Tuning a nanobody against a zinc uptake regulator

The target is a zinc uptake regulator from an unclassified Candidatus Tokpelaia, possibly just one domain of it. The site spans its N-terminal tail, an adjoining helix, and loops and strands further along the chain.

Target sequence: MKLTSKQDSVLSLLLQEKKTLSAYTILERLRHQGFRAPLQVYRVLDKLIELGLVHRLESMNSFIACSYPQFENHTLIAFTICKHCENITEFHNKILNEELNKYMQTIHFQEEGTKLEIRGTCALCQKRQVIS

Starting nanobody: EVQLVESGGGLVQAGGSLRLFCAASGFTVSKFIMAWLRQAPGKRREWVALIKPNGKAFYADSVKDRFTISRDNAKNTVSLQMNSLKPEDTAIYFCARLQGGGIDLWGQGTQVTVSS

The predicted pose of the binder on its target:
């Protein structure tokens, strides 16, 4: 599958950045590559999300490259977000996904996808807080 | 210990072909999104191709229909077949693994030089 030149620029940036980036930050970093307005960035991001190459993090209004392979139907997309160092970990948990699906069945809700964002403090930042 | 080692780079004339290899150790390539990136002299490093565990491949516009990413699960390798090479393909080519929302492991890179 082939991407456009603008899609390449955004994807290259996100792949190499291990942190989320806002559309504003993406625009500023790619201004010299033909991006002039936030709308152009959002259109590119929407397509990359459709292709399963990028995730939007709703709680941060920001974007990150997809690194986990399970974008099939009914897959729980889950992230931890450290509020101190902003480290983000994408994870999958089969048991959690199954329990969520079971509950949706009991309330007769036809789910079309689930995102889970968990904010907190990572192990390294917890260590630093105890020592300081 | 996890590691990526690229090989197969070299000097080739324009219009020629070259195949790059990426050997992985310490993990199974078929369980990750694997990518090739390149850095031309004086330019930012850019993505070239990636392959998902399900085998779906994506390509940058600049290499469409000329490059093919593939995976050999038995050898635990990822490869990049490069055809119809152009001088602008001259770069250091890097193999990479995606984890945790981006690239978390890089190879050392292999130089590809395309002469006119």
């Amino acid at each position: 599958m082939k991407l456009t030149s603008k899609q390449d620029s955004v994807l290259s940036l996100l792949l190499q950045e291990k942190k989320t980036l806002s559309a504003y930050t993406i625009l500023e970093r790619l201004r010299h590559q033909g991006f002039r307005a936030p709308l152009q960035v959002y259109r590119v991001l929407d397509k990359l999300i459709e292709l399963g190459l990028v995730h939007r993090l709703e709680s941060m209004n920001s974007f990150i490259a997809c690194s986990y392979p399970q974008f099939e139907n009914h897959t729980l997309i889950a992230f931890t977000i450290c509020k101190h160092c902003e480290n983000i970990t994408e994870f999958h948990n089969k048991i959690l996904n199954e329990e969520l699906n079971k509950y949706m069945q009991t309330i007769h809700f036809q789910e079309e996808g689930t995102k889970l964002e968990i904010r907190g403090t990572c192990a390294l930042c917890q260590k630093r807080q105890v020592i300081s | 210990e996890v590691q990526l080692v690229e090989s197969g780079g070299g000097l080739v004339q324009a219009g020629g072909s070259l195949r790059l290899f990426c050997a992985a150790s310490g993990f199974t390539v078929s369980k990750f999104i694997m990518a090739w990136l390149r850095q031309a002299p004086g330019k930012r490093r850019e993505w070239v191709a990636l392959i998902k565990p399900n085998g779906k491949a994506f390509y940058a516009d600049s290499v469409k229909d000329r490059f093919t990413i593939s995976r050999d699960n038995a050898k635990n390798t990822v490869s990049l077949q490069m055809n119809s090479l152009k001088p602008e393909d001259t770069a250091i080519y890097f193999c990479a693994r995606l984890q945790g929302g981006g690239i978390d492991l890089w190879g050392q890179g292999t130089q590809v030089t395309v002469s006119s």

Residues are numbered sequentially along each chain, without an antibody scheme. Every structure here is computed, and every effect on binding comes from calculation rather than experiment. Each mutant is built on, and compared with, the best design so far, called the reference.

The first mutant combines I33S in CDR1 with G102P in CDR3, and predicted affinity rises. Where I33 rested against target S67, serine hydrogen-bonds to its backbone. G102 only grazed the target, whereas proline nestles against target L15, E17 and I64, and may stiffen the loop. Binder G100 also gains a backbone bond with target E90. Either mutation could be responsible, and both enter the reference.

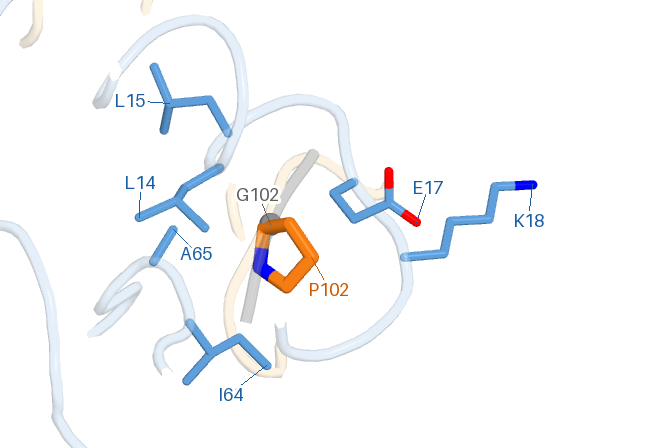
G102P near target L15, E17 and I64, with the old side chain gray, the new one orange and target residues blue. Throughout, dashed lines are the polar contacts of just the one model drawn; only those that persist from model to model count as bonds in the text.

With G101S in CDR3, modelled binding deteriorates. Glycine's backbone bond to target S67 gives way to a backbone bond with target I88 and contact with I64. The added side chain seems to redirect the loop, and the framework loses some hold on target Q16. Glycine stays.

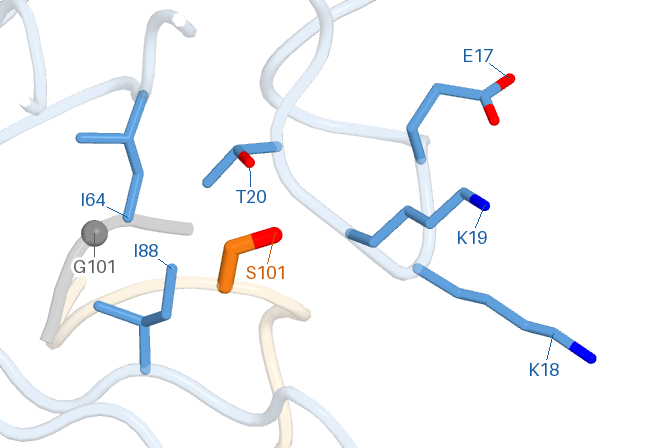
G101S near target I64 and I88, with the old binder laid onto the new pose.

With Y59D in CDR2 and P102S in place, predicted binding falls sharply. Y59 paired its backbone with target M1 and L3, and P102 lay against target L15. The mutant has no reliable modelled placement, so the damage cannot be traced, and both are dropped.

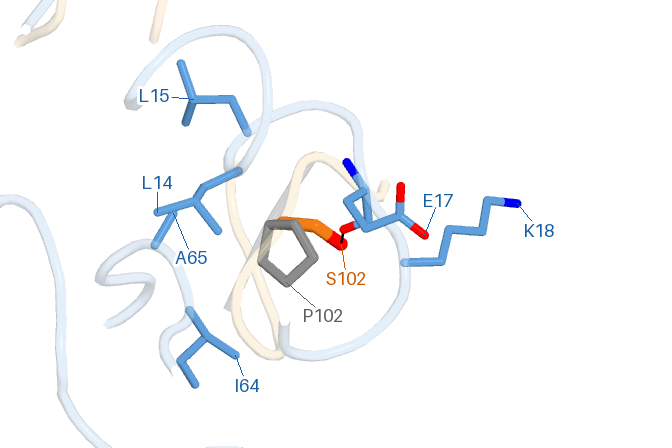
P102S near target L15, E17 and I64.

Following N54H in CDR2 and G100F in CDR3, the modelled complex is less stable. Histidine touches target P69 as asparagine did. Phenylalanine leans on target T89 but gives up glycine's backbone bonds to S67 and E90, plausibly a poor exchange. Neither is kept.

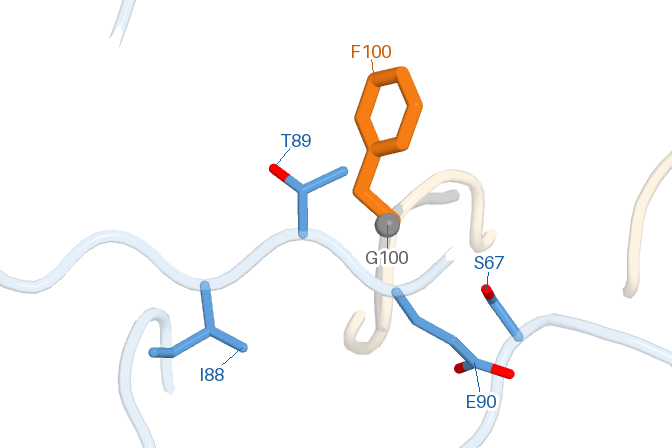
G100F near target S67, T89 and E90.

Computationally, the binder carrying S33L and CDR2's F58Y binds unfavorably compared with the reference. Leucine replaces the hydrogen bond to target S67 with simple contact, while tyrosine covers target M1, L3 and L53 as phenylalanine did. The lost bond or a hydroxyl in greasy surroundings might be the cost. The reference stands.

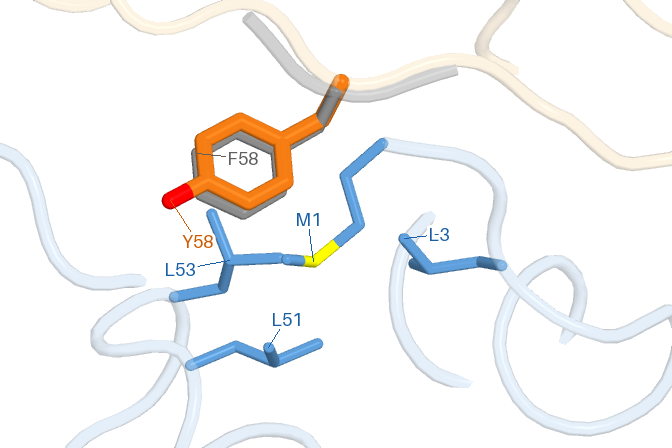
F58Y near target M1, L3 and L53.

The binder bearing K52Q in CDR2 is predicted to stick better than the reference. Like lysine, glutamine hydrogen-bonds to the backbone of target G52 and touches P69, so its contacts don't explain the gain. A neutral donor may be cheaper to bury. Elsewhere, binder Q99 picks up a bond to target S67 as S33 loses one. K52Q is carried forward.

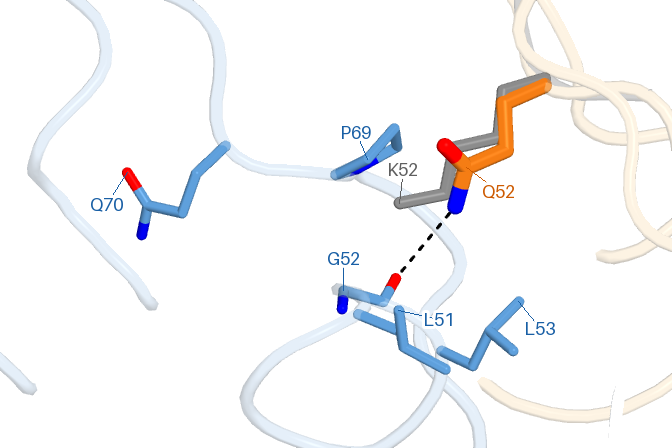
K52Q near target G52 and P69.

For F58Y with P102Y, predicted affinity falls steeply. Y58 now hydrogen-bonds to the backbone of target L51. Y102 keeps target E17 and reaches K18 but abandons L15 and I64, suggesting that it fits proline's niche poorly. Both are discarded.

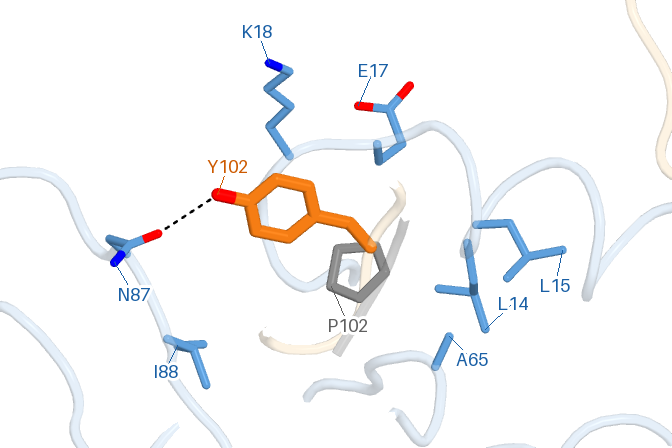
P102Y near target L15, E17 and K18.

With CDR2's P53N and Y59F alongside P102I, computed binding deteriorates badly. N53 only brushes target P69, where proline sat firmly, while F59 preserves the backbone pairing with the tail. I102 trades target L15, E17 and I64 for K18. Losing either proline's nonpolar contact could matter, and none of these is retained.

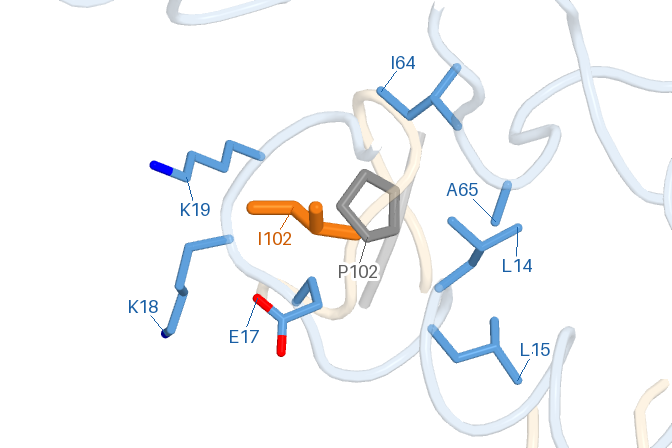
P102I near target L15, K18 and I64.

With L50W in CDR2 and G100K, predicted binding drops a long way. L50 rested on target L53, and G100 bonded to target S67 and E90. Both replacements are much larger and might crowd the interface, but no trustworthy pose emerges to show it. The reference is unchanged.

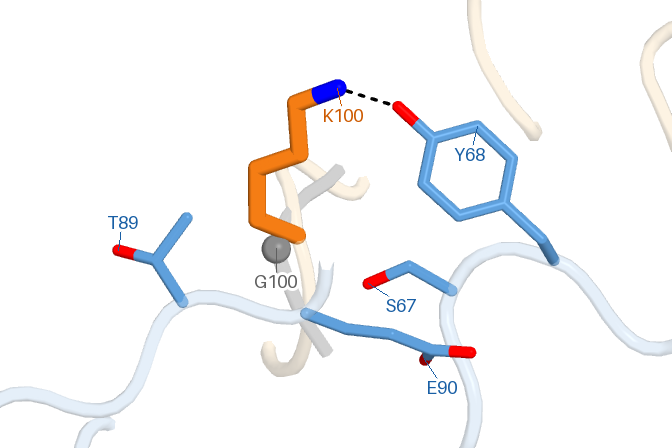
G100K near target S67 and E90.

Following F58V alone, the complex is computed to be less stable. Valine still touches target L3 and L53 but loses M1 and L51. It is probably too short to span this hydrophobic patch, so phenylalanine stays.

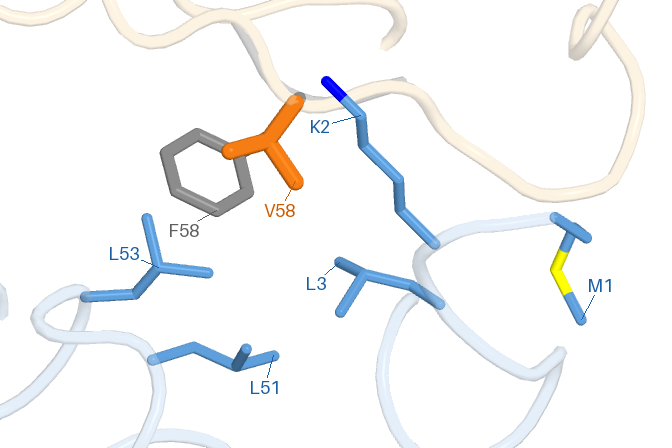
F58V near target M1, L3, L51 and L53.

The mutant carrying S33V, CDR2's A57L and Y59D is predicted to bind more favorably than the reference. S33 had become peripheral, and valine settles against target S67 and P69. L57 and D59 retain the backbone pairing with the target's tail, and D59 adds contact with target K2, whose positive charge may suit it. The credit cannot be divided, and all three join the reference. Y59D is thus tolerable here, which casts suspicion on P102S in their earlier pairing.

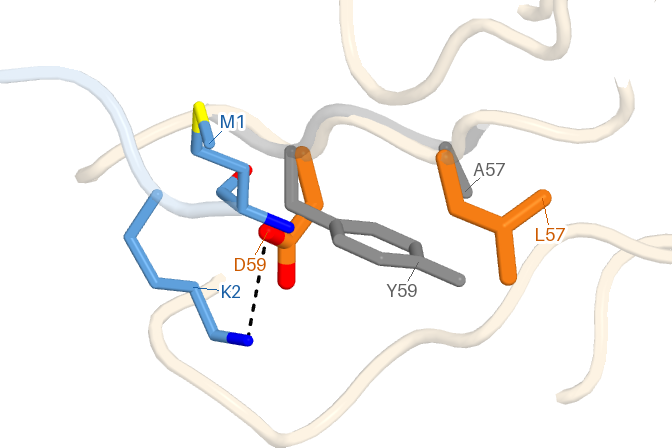
Y59D and A57L beside target M1 and K2.

The binder bearing G100Y and I103E, both in CDR3, is expected to stick far worse. Besides altering G100, this puts a charge where I103 made hydrophobic contact and a backbone bond with target L15. Without a credible pose the cause stays uncertain, and both are set aside.

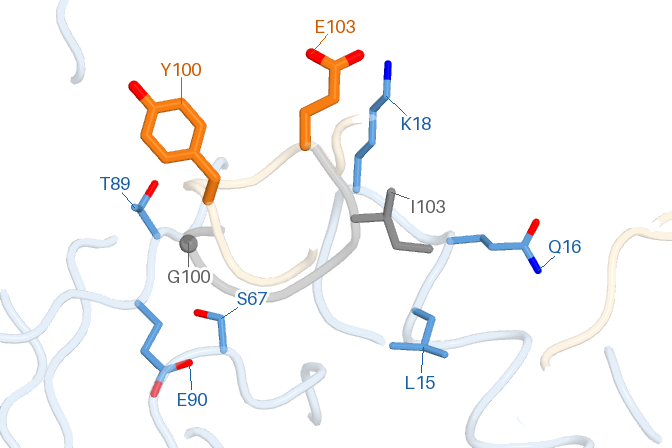
G100Y and I103E near target L15, S67 and E90, with the mutant laid onto the earlier design's pose.

For L50R with N54M, modelled affinity falls. Arginine still touches target L53 but brings charge to a nonpolar spot, and binder Q52 loses its bond to target G52. M54 finds no lasting contact, though asparagine had little to lose. Neither carries forward.

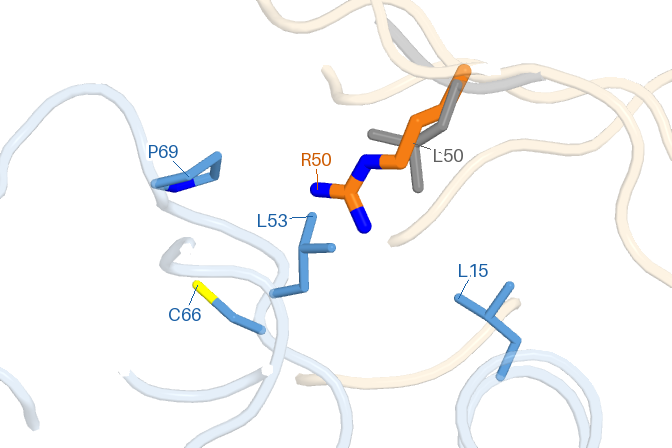
L50R near target L53 and P69.

With G101Q, predicted binding deteriorates. Glutamine bonds to the backbones of target L14, E17 and I88 and touches K18, K19 and I64. Yet, like serine, it forfeits the bond to target S67, and binder P102 slips off target E17. The new contacts apparently don't repay the rearrangement, so glycine remains.

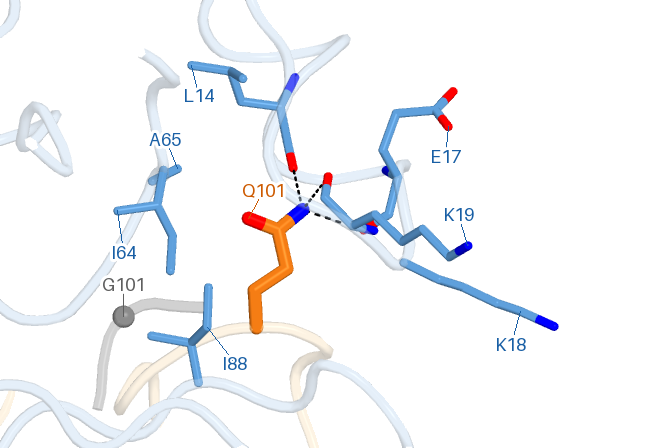
G101Q near target L14, E17, K18 and I88, with the old binder laid onto the new pose.

With N54F, F58L and G100V in place, computed binding falls heavily. N54 was marginal, but F58 covered target M1 and L53, and G100 held target S67 and E90. No dependable arrangement is found, leaving the culprit unclear, and all are dropped.

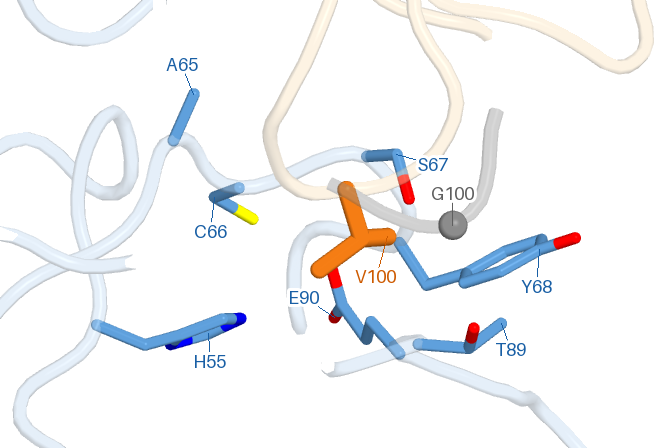
G100V near target S67 and E90, with the mutant laid onto the earlier design's pose.

Following G100Q alone, the predicted complex is less stable. Glutamine keeps the backbone bonds to target S67 and E90 and adds contact with T89, so the contacts don't explain the decline. Perhaps the loop needs a shape that glycine adopts more easily. G100 is kept.

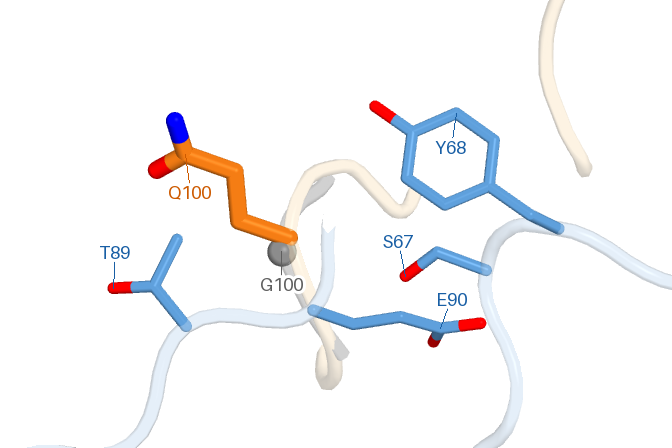
G100Q near target S67, T89 and E90.

Computationally, the binder carrying L57A, G100R and I103T binds much less favorably. It restores the starting alanine opposite target M1, replaces the glycine by target S67, and puts a smaller, polar residue where isoleucine met target L15. The model offers no convincing placement to separate these effects, and the reference stands.

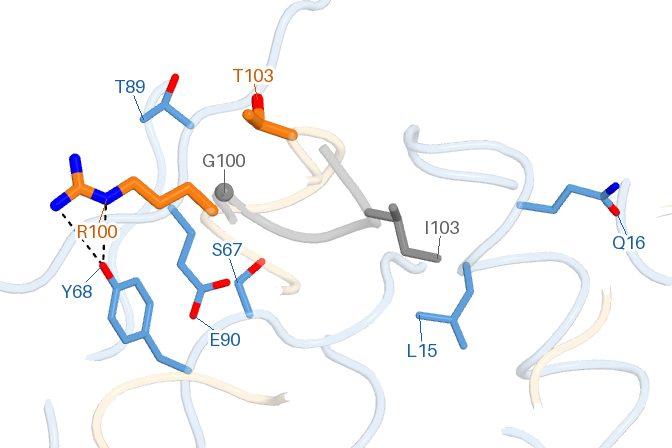
G100R and I103T near target L15, S67 and E90.

The best design overall is the one reached with S33V, A57L and Y59D. Relative to the start it carries I33V, K52Q, A57L, Y59D and G102P, and it is predicted to bind far better, with a confidently modelled interface.

Final nanobody: EVQLVESGGGLVQAGGSLRLFCAASGFTVSKFVMAWLRQAPGKRREWVALIQPNGKLFDADSVKDRFTISRDNAKNTVSLQMNSLKPEDTAIYFCARLQGGPIDLWGQGTQVTVSS

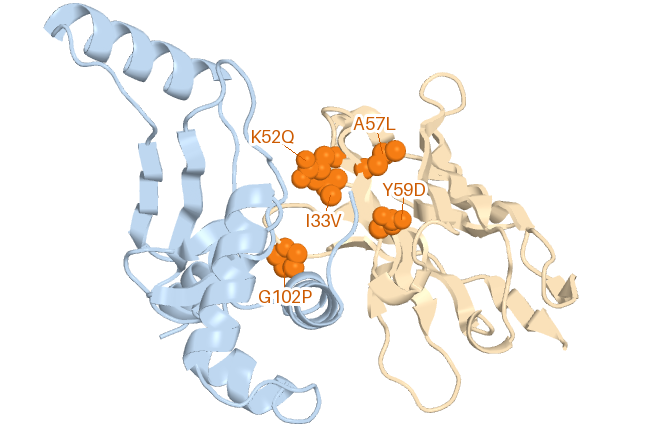
The final complex, with the target pale blue, the binder pale orange and side chains that differ from the start as orange spheres.

So what does this target want? The predictions favor a CDR2 that pairs its backbone with target M1 and L3, with phenylalanine at binder position 58 and leucine at 50 covering the hydrophobic patch at target L53. They prefer glutamine to lysine at binder 52, facing the backbone of target G52. Nonpolar V33 and P53 meet target P69, while acidic D59 and D65 sit by target K2. The framework, never varied here, supplies W47 along the target helix from D8 to L15, and L37, R45 and W106 around target Q16.

In CDR3, the predictions favor glycines at 100 and 101, whose backbones bond to target S67, followed by proline at 102 and hydrophobic I103 against target L15. The clearest things to avoid are side chains at 100 or 101 and shrinking F58 to valine. Replacing L50, P102 or I103 also looks risky, though those were only tested alongside other mutations.